Fitting an antibody to a DUF2922 family protein

This site on a DUF2922 family protein from Enterococcus pallens posed a problem of mixed chemistry. An antibody Fv had to cover leucine, methionine and aromatic side chains while accommodating nearby acidic and polar groups, which are costly to take out of water without a partner. Every structure and outcome described here was computed, and none was measured.

Target sequence: MNRVVKLVSLFRNGAGKSQTWSLNNPDTTKTPSQIKGLLEEMSKLNLFQKDGIRLFDTVVSAKYVETIETPIFEEVPVTR

Starting Fv: VH: QVQLVQSGAEVKKPGASVKVSCKGSGYDFTDYNMHWVRQAPGQRLEWIGEINPEERVTKYNQKFKGRVTLTVDISASTAYMELSSLRSEDTAVYYCARSEFLGAFLIWGQGTLVTVSS VL: DVVMTQSPLSLPVTPGEPASISCRSSQSFPDPMALASLNWYLQKPGQSPQLLIYGLANRASGVPDRFSGSGSGTDFTLKISRVEAEDVGVYYCMQSYSRSPTFGQGTKVEIK

Modelled complex:
């Protein structure tokens, strides 16, 4: 069983369009206020832009997304 | 102005404990995590641990787990670091620092020298 | 723990000339948060560390524009375009992305 948790954040980019970003294996001990503060600080950084448009201009929302994979079968590769 | 003010220098014998205080002012004490960092003479900065004052959740550098305890007194806006079973290697300047939300340490205390000698 | 390795460890400089300090992490941080969590500090003689650069390339308030940061993958750089006498001290990189923040060994910058 493979279990993955992501922090999935929605931003509006500098052109007003939706921009999703996700963080693998987030620190789940952060409070909602600390997560909001983190994302707002990230949106103020001058690291993430394309063609003069900021990728992470405005924070819209965030959530945790957990994905659980339960294997049913896996075939063994045939070697010669 | 946001400020962190630490308790004064301490001289301790091996095996003793020390408790350093760090008083924050100019901000809502429960909004930010408090970190502790030390620097032995001529050595790099070394992270000791952090405490979330609102939730009282602590994280410790594994090197110090079992010897260090971080606590807070919210009503006094003061964080404490207690280090037990002191050794000469624990001689260092101990700093408190407030992290910004992305983890940068913008605000530092002035440092507290702890000297451990026989 | 993520190990941060700085070079050089000692950097004698002539005022007015550029300087460059390298910091390498033992683990690659493949997402934007890792870059957002790379910071530089200056510790002047007898003082507490002070934040110089946060989020890889952003200067803290009051830091002169002769300081710049850059990098990717595991390799990060702090540059001083023209060193001044007030820039002497020990420079530390720090990562705060992993569970335990870690610092480099420090680079001592001093005037020749």
């Amino acid at each position: 069983m493979n279990r993955v948790v992501k922090l999935v954040s929605l931003f509006r980019n500098g052109a007003g369009k939706s921009q999703t970003w996700s963080l693998n294996n987030p620190d789940t001990t952060k409070t909602p206020s600390q997560i909001k503060g983190l994302l707002e600080e990230m949106s103020k950084l001058n690291l993430f832009q394309k063609d003069g448009i900021r990728l992470f201009d405005t924070v819209v929302s965030a959530k945790y997304v957990e994905t659980i994979e339960t294997p049913i079968f896996e075939e063994v590769p045939v070697t010669r | 102005q946001v400020q962190l003010v630490q308790s004064g220098a301490e001289v301790k014998k091996p095996g003793a404990s020390v408790k350093v205080s760090c008083k924050g002012s100019g901000y809502d004490f429960t909004d930010y995590n408090m970190h502790w960092v030390r620097q032995a003479p001529g050595q790099r900065l070394e992270w000791i641990g952090e405490i979330n004052p609102e939730e009282r959740v602590t994280k410790y550098n594994q090197k110090f787990k079992g010897r260090v305890t971080l606590t807070v007194d919210i009503s006094a806006s003061t964080a404490y670091m207690e280090l037990s079973s002191l050794r000469s290697e624990d001689t260092a300047v101990y700093y408190c620092a407030r992290s910004e939300f992305l983890g940068a340490f913008l605000i530092w205390g002035q440092g507290t020298l702890v000297t451990v000698s026989s | 723990d993520v190990v941060m390795t700085q070079s050089p460890l000692s950097l004698p400089v002539t005022p007015g000339e550029p300087a460059s300090i390298s910091c390498r992490s033992s683990q690659s941080f493949p997402d934007p948060m890792a870059l957002a969590s790379l910071n530089w500090y200056l510790q002047k003689p007898g003082q507490s560390p002070q934040l110089l650069i946060y989020g890889l390339a952003n200067r803290a308030s009051g830091v002169p524009d002769r300081f710049s940061g850059s990098g990717s993958g595991t390799d990060f750089t702090l540059k001083i375009s023209r060193v001044e006498a007030e820039d002497v001290g020990v420079y530390y990189c720090m990562q705060s992305y992993s569970r335990s923040p870690t610092f480099g060994q420090g680079t001592k910058v001093e005037i020749k």

Antibody residues carry H: for the heavy chain or L: for the light chain and are numbered sequentially along each; target residues have no prefix. In the starting model, H:F101 and H:L102 of CDR-H3 lay against the helix bearing L38 and E41. The other heavy-chain loops met D27, T31 and Q34, while the light chain covered W21, L23, L45, L47 and F48. Each round mutated the best design so far, the incumbent, and was compared with it.

1. H:N33F ranked lower than the starting design. In CDR-H1, the asparagine had formed a hydrogen bond to Q34, which a phenyl ring cannot do. Losing that bond was a plausible cost, although the variant could not be placed reliably on the target.

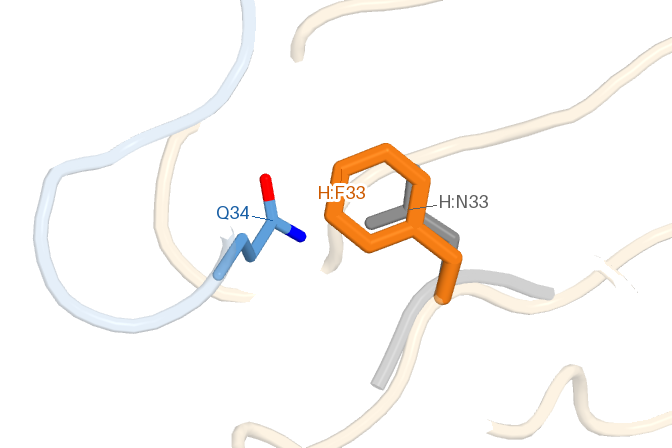
H:N33F is overlaid on the earlier pose near Q34, with the old side chain gray, the new one orange and the target blue. These views use one predicted model apiece and draw its polar contacts as dashes; some don't hold up in repeat predictions, and the text doesn't count them.

2. L:M33I was computed to be strongly unfavorable. This CDR-L1 methionine had nestled against W21, L23 and L38. Isoleucine is also hydrophobic, but shorter and branched near the backbone. No dependable pose emerged, so a need for methionine's reach and flexibility remained an inference.

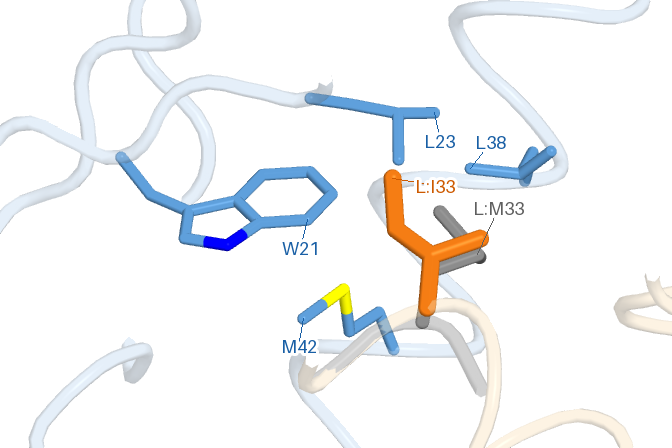
L:M33I is overlaid on the earlier pose with W21, L23, L38 and M42.

3. L:D31W ranked far lower. The aspartate, also in CDR-L1, had only grazed W21 and L23, and the variant's placement was uncertain. Such light contacts did not explain the drop; the large indole may have crowded the interface or reshaped the loop.

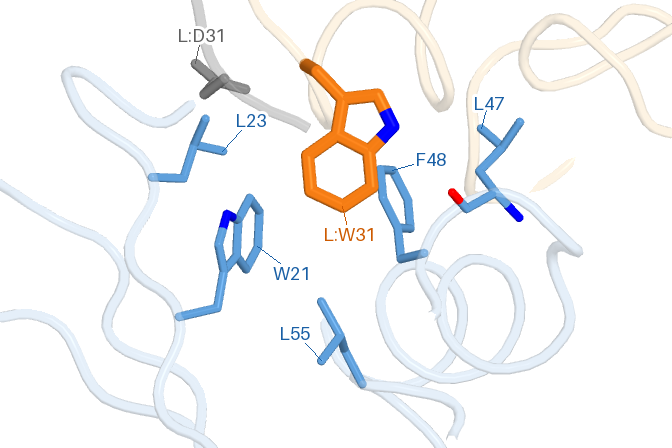
L:D31W is superimposed on the earlier pose near W21, L23, L47 and F48.

4. H:F101Y + H:L102V was computed to be unfavorable. H:F101 had rested on Q34, G37, L38 and E41, and H:L102 on L38, E41, M42 and L45, with both backbones hydrogen bonded to E41. The added hydroxyl or the shorter valine could have disturbed this fit, but no trustworthy pose was obtained and the effects could not be separated.

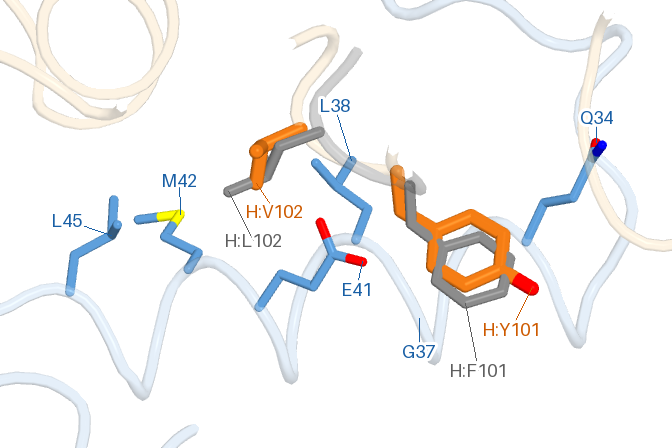
H:F101Y + H:L102V is shown with Q34, G37, L38, E41, M42 and L45.

5. L:G55E ranked far below the incumbent. The CDR-L2 glycine had just brushed L45 and L47. Glutamate introduced bulk and charge beside these leucines, and either might have been a burden, though the prediction left its contacts unresolved.

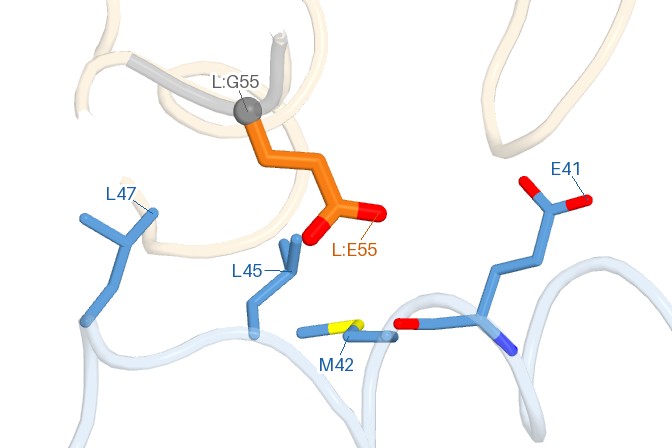
L:G55E is overlaid on the earlier pose beside E41, M42, L45 and L47.

6. L:Y54L + L:L56V was computed to be highly unfavorable. The framework tyrosine had leaned on L45, and the CDR-L2 leucine on L47. Smaller side chains probably covered this hydrophobic loop less well, but the variant had no reliable pose and neither mutation was tested alone.

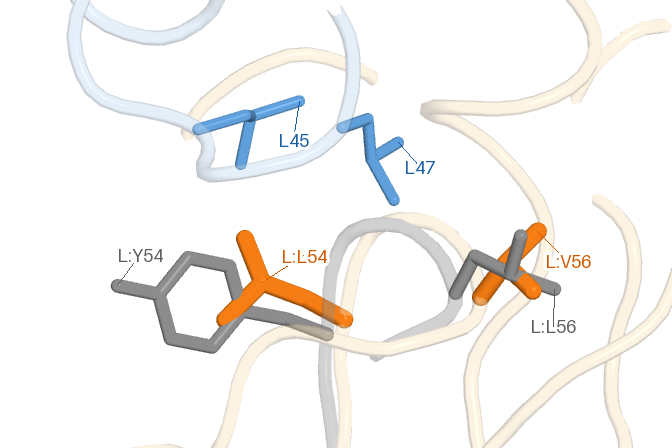
L:Y54L + L:L56V is superimposed on the earlier pose with L45 and L47.

7. H:F101H ranked higher and became the incumbent. Histidine preserved the packing against Q34, G37, L38 and E41 and the backbone hydrogen bond to E41, while adding a side-chain hydrogen bond to that glutamate. Elsewhere, H:E54 came to rest on T31. A ring that can both pack and donate a hydrogen bond seemed well suited to this partly acidic helix face.

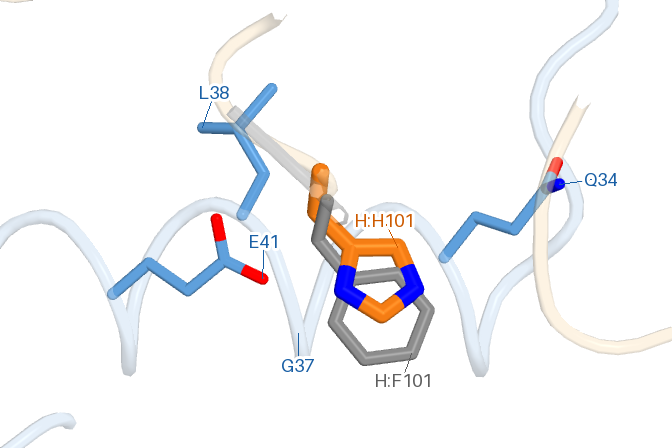
H:F101H is shown against Q34, G37, L38 and E41.

8. H:K59H + L:A36Y ranked far lower than the new incumbent. The CDR-H2 lysine had formed a salt bridge with D27, which a mostly neutral histidine would replace poorly. In CDR-L1, the alanine had lightly touched L45 and L47, where tyrosine may have been too large. With the binding geometry uncertain, either mutation could have been responsible.

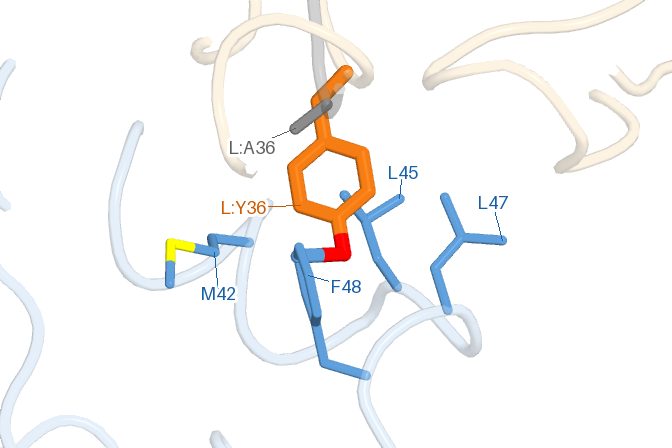
L:A36Y is shown with M42, L45, L47 and F48.

9. L:G55M was computed to be strongly unfavorable. Methionine might seem a natural partner for L45 and L47, which the glycine had skimmed, yet no convincing pose resulted. Since a neutral side chain also fared badly, size looked a better explanation than charge at this position.

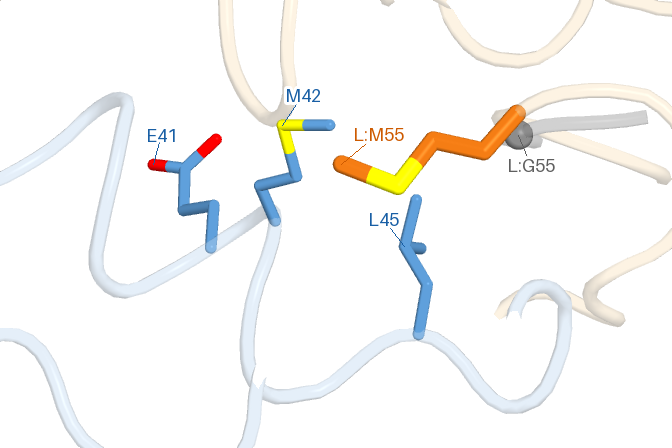
L:G55M is overlaid on the earlier pose near E41, M42 and L45.

10. L:M33A + L:N58V ranked lower. Alanine retained contact with W21 but no longer reached L23 or L38, whereas valine in CDR-L2 lay against L45 as the asparagine had. The side-chain hydrogen bond from H:H101 to E41 and the contact of H:E54 with T31 also disappeared. The lost packing pointed toward the methionine, without excluding a cost from L:N58V.

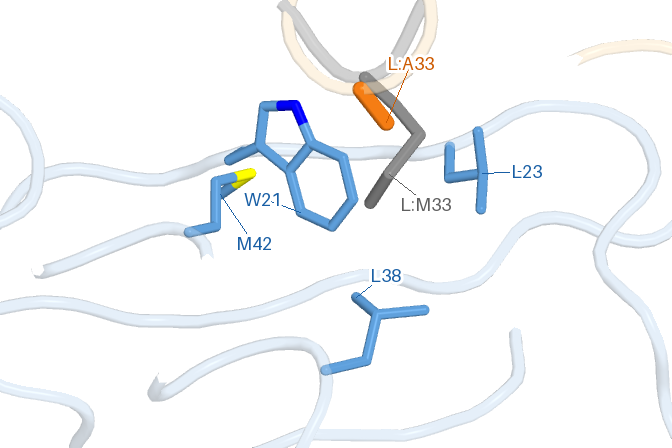
L:M33A is shown with W21, L23, L38 and M42.

11. H:N52D + L:P32T was computed to be very unfavorable. The CDR-H2 asparagine had hydrogen bonded to Q34 and the backbone of T29, and the CDR-L1 proline had sat against W21 and F48. Aspartate lacks the amide's donor, and threonine lacks proline's rigid ring. Either loss may have mattered, but the new contacts could not be assigned.

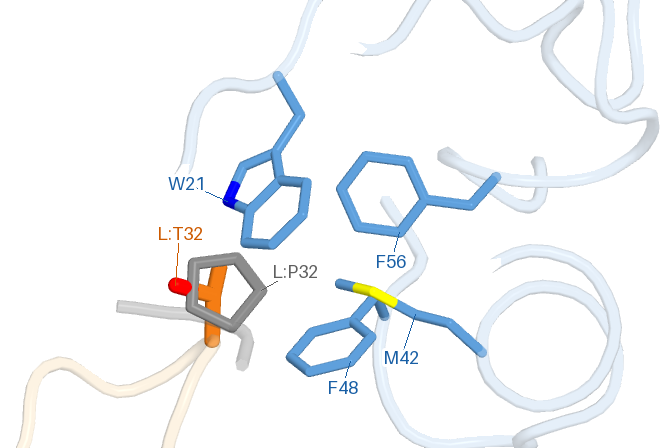
L:P32T is superimposed on the earlier pose among W21, M42, F48 and F56.

12. L:G55A + L:N58F ranked far lower. Both CDR-L2 residues had bordered L45, the glycine only loosely, and the variant found no well-defined placement. Even a methyl group may have been too much at L:G55, although the accompanying phenylalanine prevented a firm conclusion.

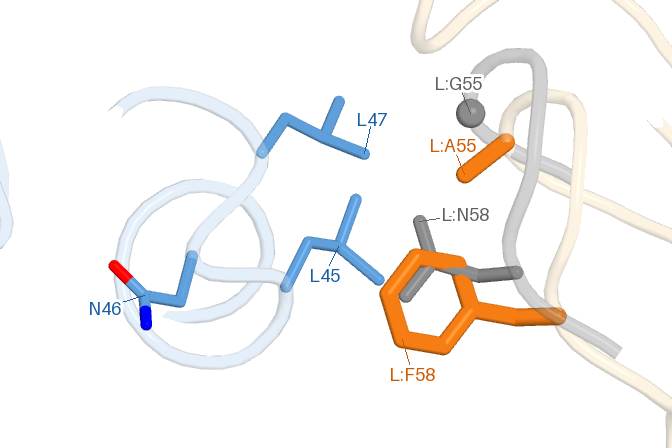
L:G55A + L:N58F is shown beside L45, N46 and L47.

13. L:G55I was computed to be unfavorable by a wide margin. Isoleucine packed against L45, which glycine had only grazed, and L:L35 gained contact with F48. However, L:M33 lost L38, and H:E50 approached the similarly charged D27. The added bulk apparently shifted the wider interface, so a local gain in packing came at a cost elsewhere.

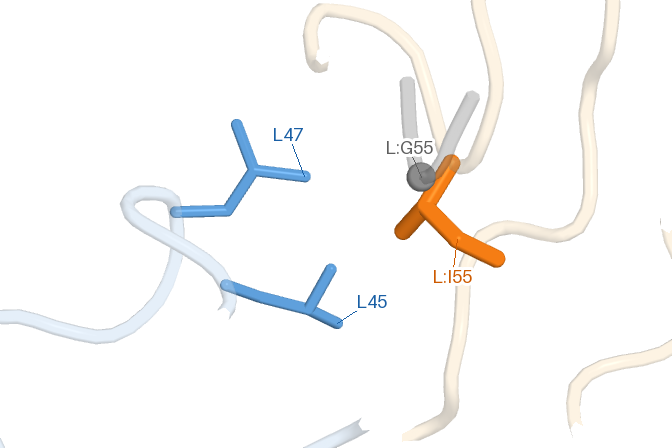
L:G55I is shown with L45 and L47.

14. H:Y32Q + H:N52L ranked well below the incumbent, a large drop. The CDR-H1 tyrosine had made only marginal contact with Q34, while the asparagine's hydrogen bonds to T29 and Q34 were beyond a leucine side chain. No reliable pose emerged. As in round 11, the result suggested that the amide mattered, but neither round isolated it.

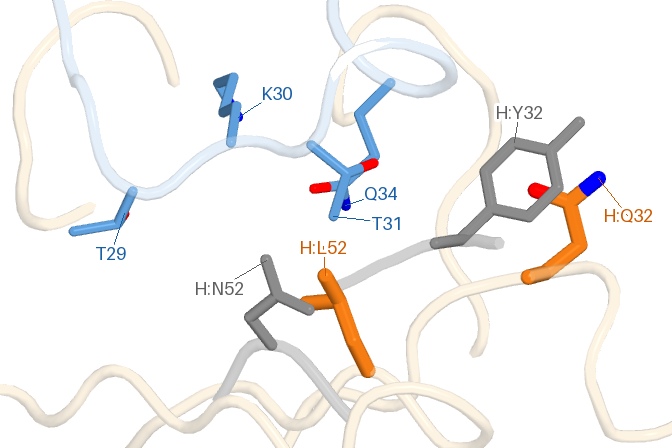
H:Y32Q + H:N52L is shown near T29, K30, T31 and Q34.

15. L:G55N + L:Y97H was computed to be strongly unfavorable. The CDR-L3 tyrosine had touched L23 in the starting model but had no consistent target contact in the incumbent. Although the variant's geometry was unresolved, earlier single mutations made the loss of glycine beside L45 and L47 the likelier cause.

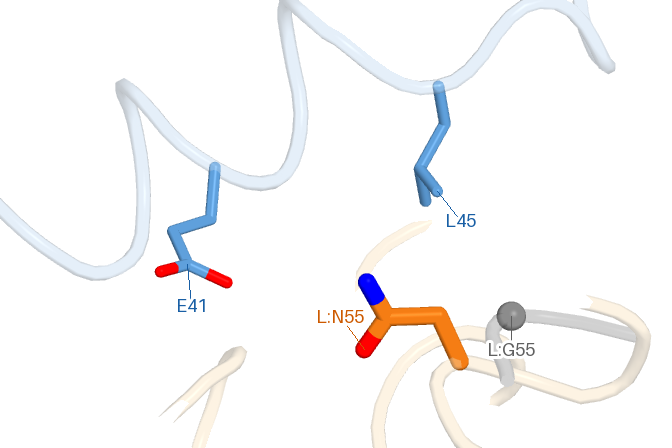
L:G55N is shown with E41 and L45.

16. H:E100T + L:P30N was computed to be favorable, and both mutations joined H:F101H in the incumbent. The CDR-H3 glutamate had sat close to E41; neutral threonine scarcely touched it, plausibly relieving repulsion. Neither L:P30 nor L:N30 held a steady target contact, though an effect through CDR-L1 shape remained possible. L:L35 gained packing against F48, and L:N58 a hydrogen bond to the N46 backbone. Meanwhile, H:E54 left T31 and H:H101 lost its side-chain bond to E41, so that bond appeared dispensable here.

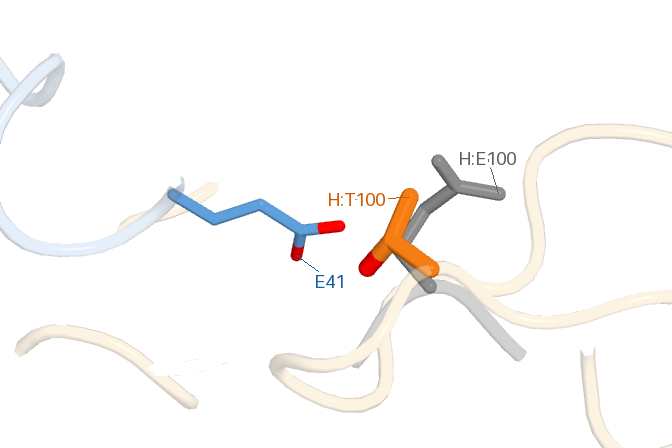
H:E100T is shown beside E41.

17. H:N33F + H:E55N ranked higher and was kept. Phenylalanine exchanged the hydrogen bond to Q34 for packing against K30, while the new CDR-H2 asparagine replaced glutamate's contact with T31 by a hydrogen bond to the T29 backbone. H:E54 regained T31 and L:A36 met M42, although D27 lost its salt bridge with H:K59 and lay near H:E50. Because H:N33F alone had ranked lower in round 1, its effect probably depended on H:E55N or the intervening mutations, or its cost was simply outweighed.

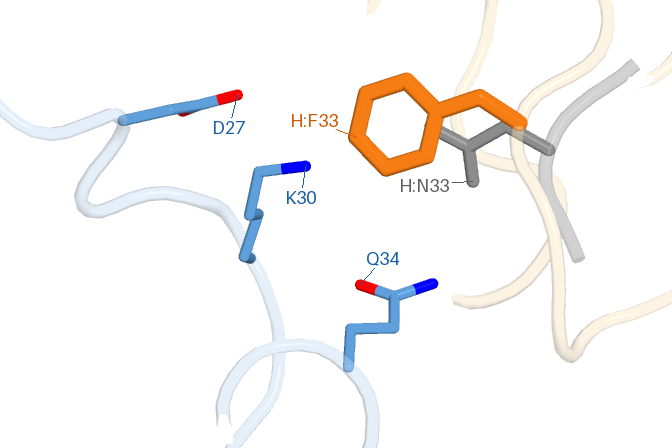
H:N33F is shown with D27, K30 and Q34.

The best design overall combined H:N33F + H:E55N + H:E100T + H:F101H + L:P30N. It ranked far higher than the start, and its interface was predicted with confidence.

Final Fv: VH: QVQLVQSGAEVKKPGASVKVSCKGSGYDFTDYFMHWVRQAPGQRLEWIGEINPENRVTKYNQKFKGRVTLTVDISASTAYMELSSLRSEDTAVYYCARSTHLGAFLIWGQGTLVTVSS VL: DVVMTQSPLSLPVTPGEPASISCRSSQSFNDPMALASLNWYLQKPGQSPQLLIYGLANRASGVPDRFSGSGSGTDFTLKISRVEAEDVGVYYCMQSYSRSPTFGQGTKVEIK

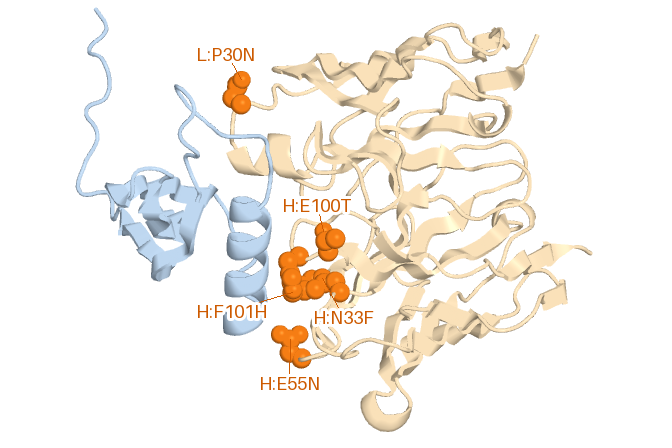
The whole final complex is shown with the target pale blue, the antibody pale orange and the side chains that differ from the start as orange spheres.

At the target's helix, the predictions favored a compact polar ring at H:101 and leucine at H:102, both with backbones hydrogen bonded to E41, beside a neutral residue at H:100. Toward T29 and Q34, the preferred design offered amides at H:52 and H:55, with phenylalanine at H:33 against K30 accepted only in combination. Apart from the histidine, these preferences rested on paired mutations.

On the hydrophobic side, the predictions favored a long, flexible methionine at L:33 spanning W21, L23, L38 and M42. They were also consistent with keeping L:P32 against W21, F48 and F56, and L:Y54 and L:L56 over L45 and L47. The clearest things to avoid were a shorter or branched residue at L:33, tryptophan at L:31 and any of the tested replacements for L:G55, where the best modelled fit came from having no side chain.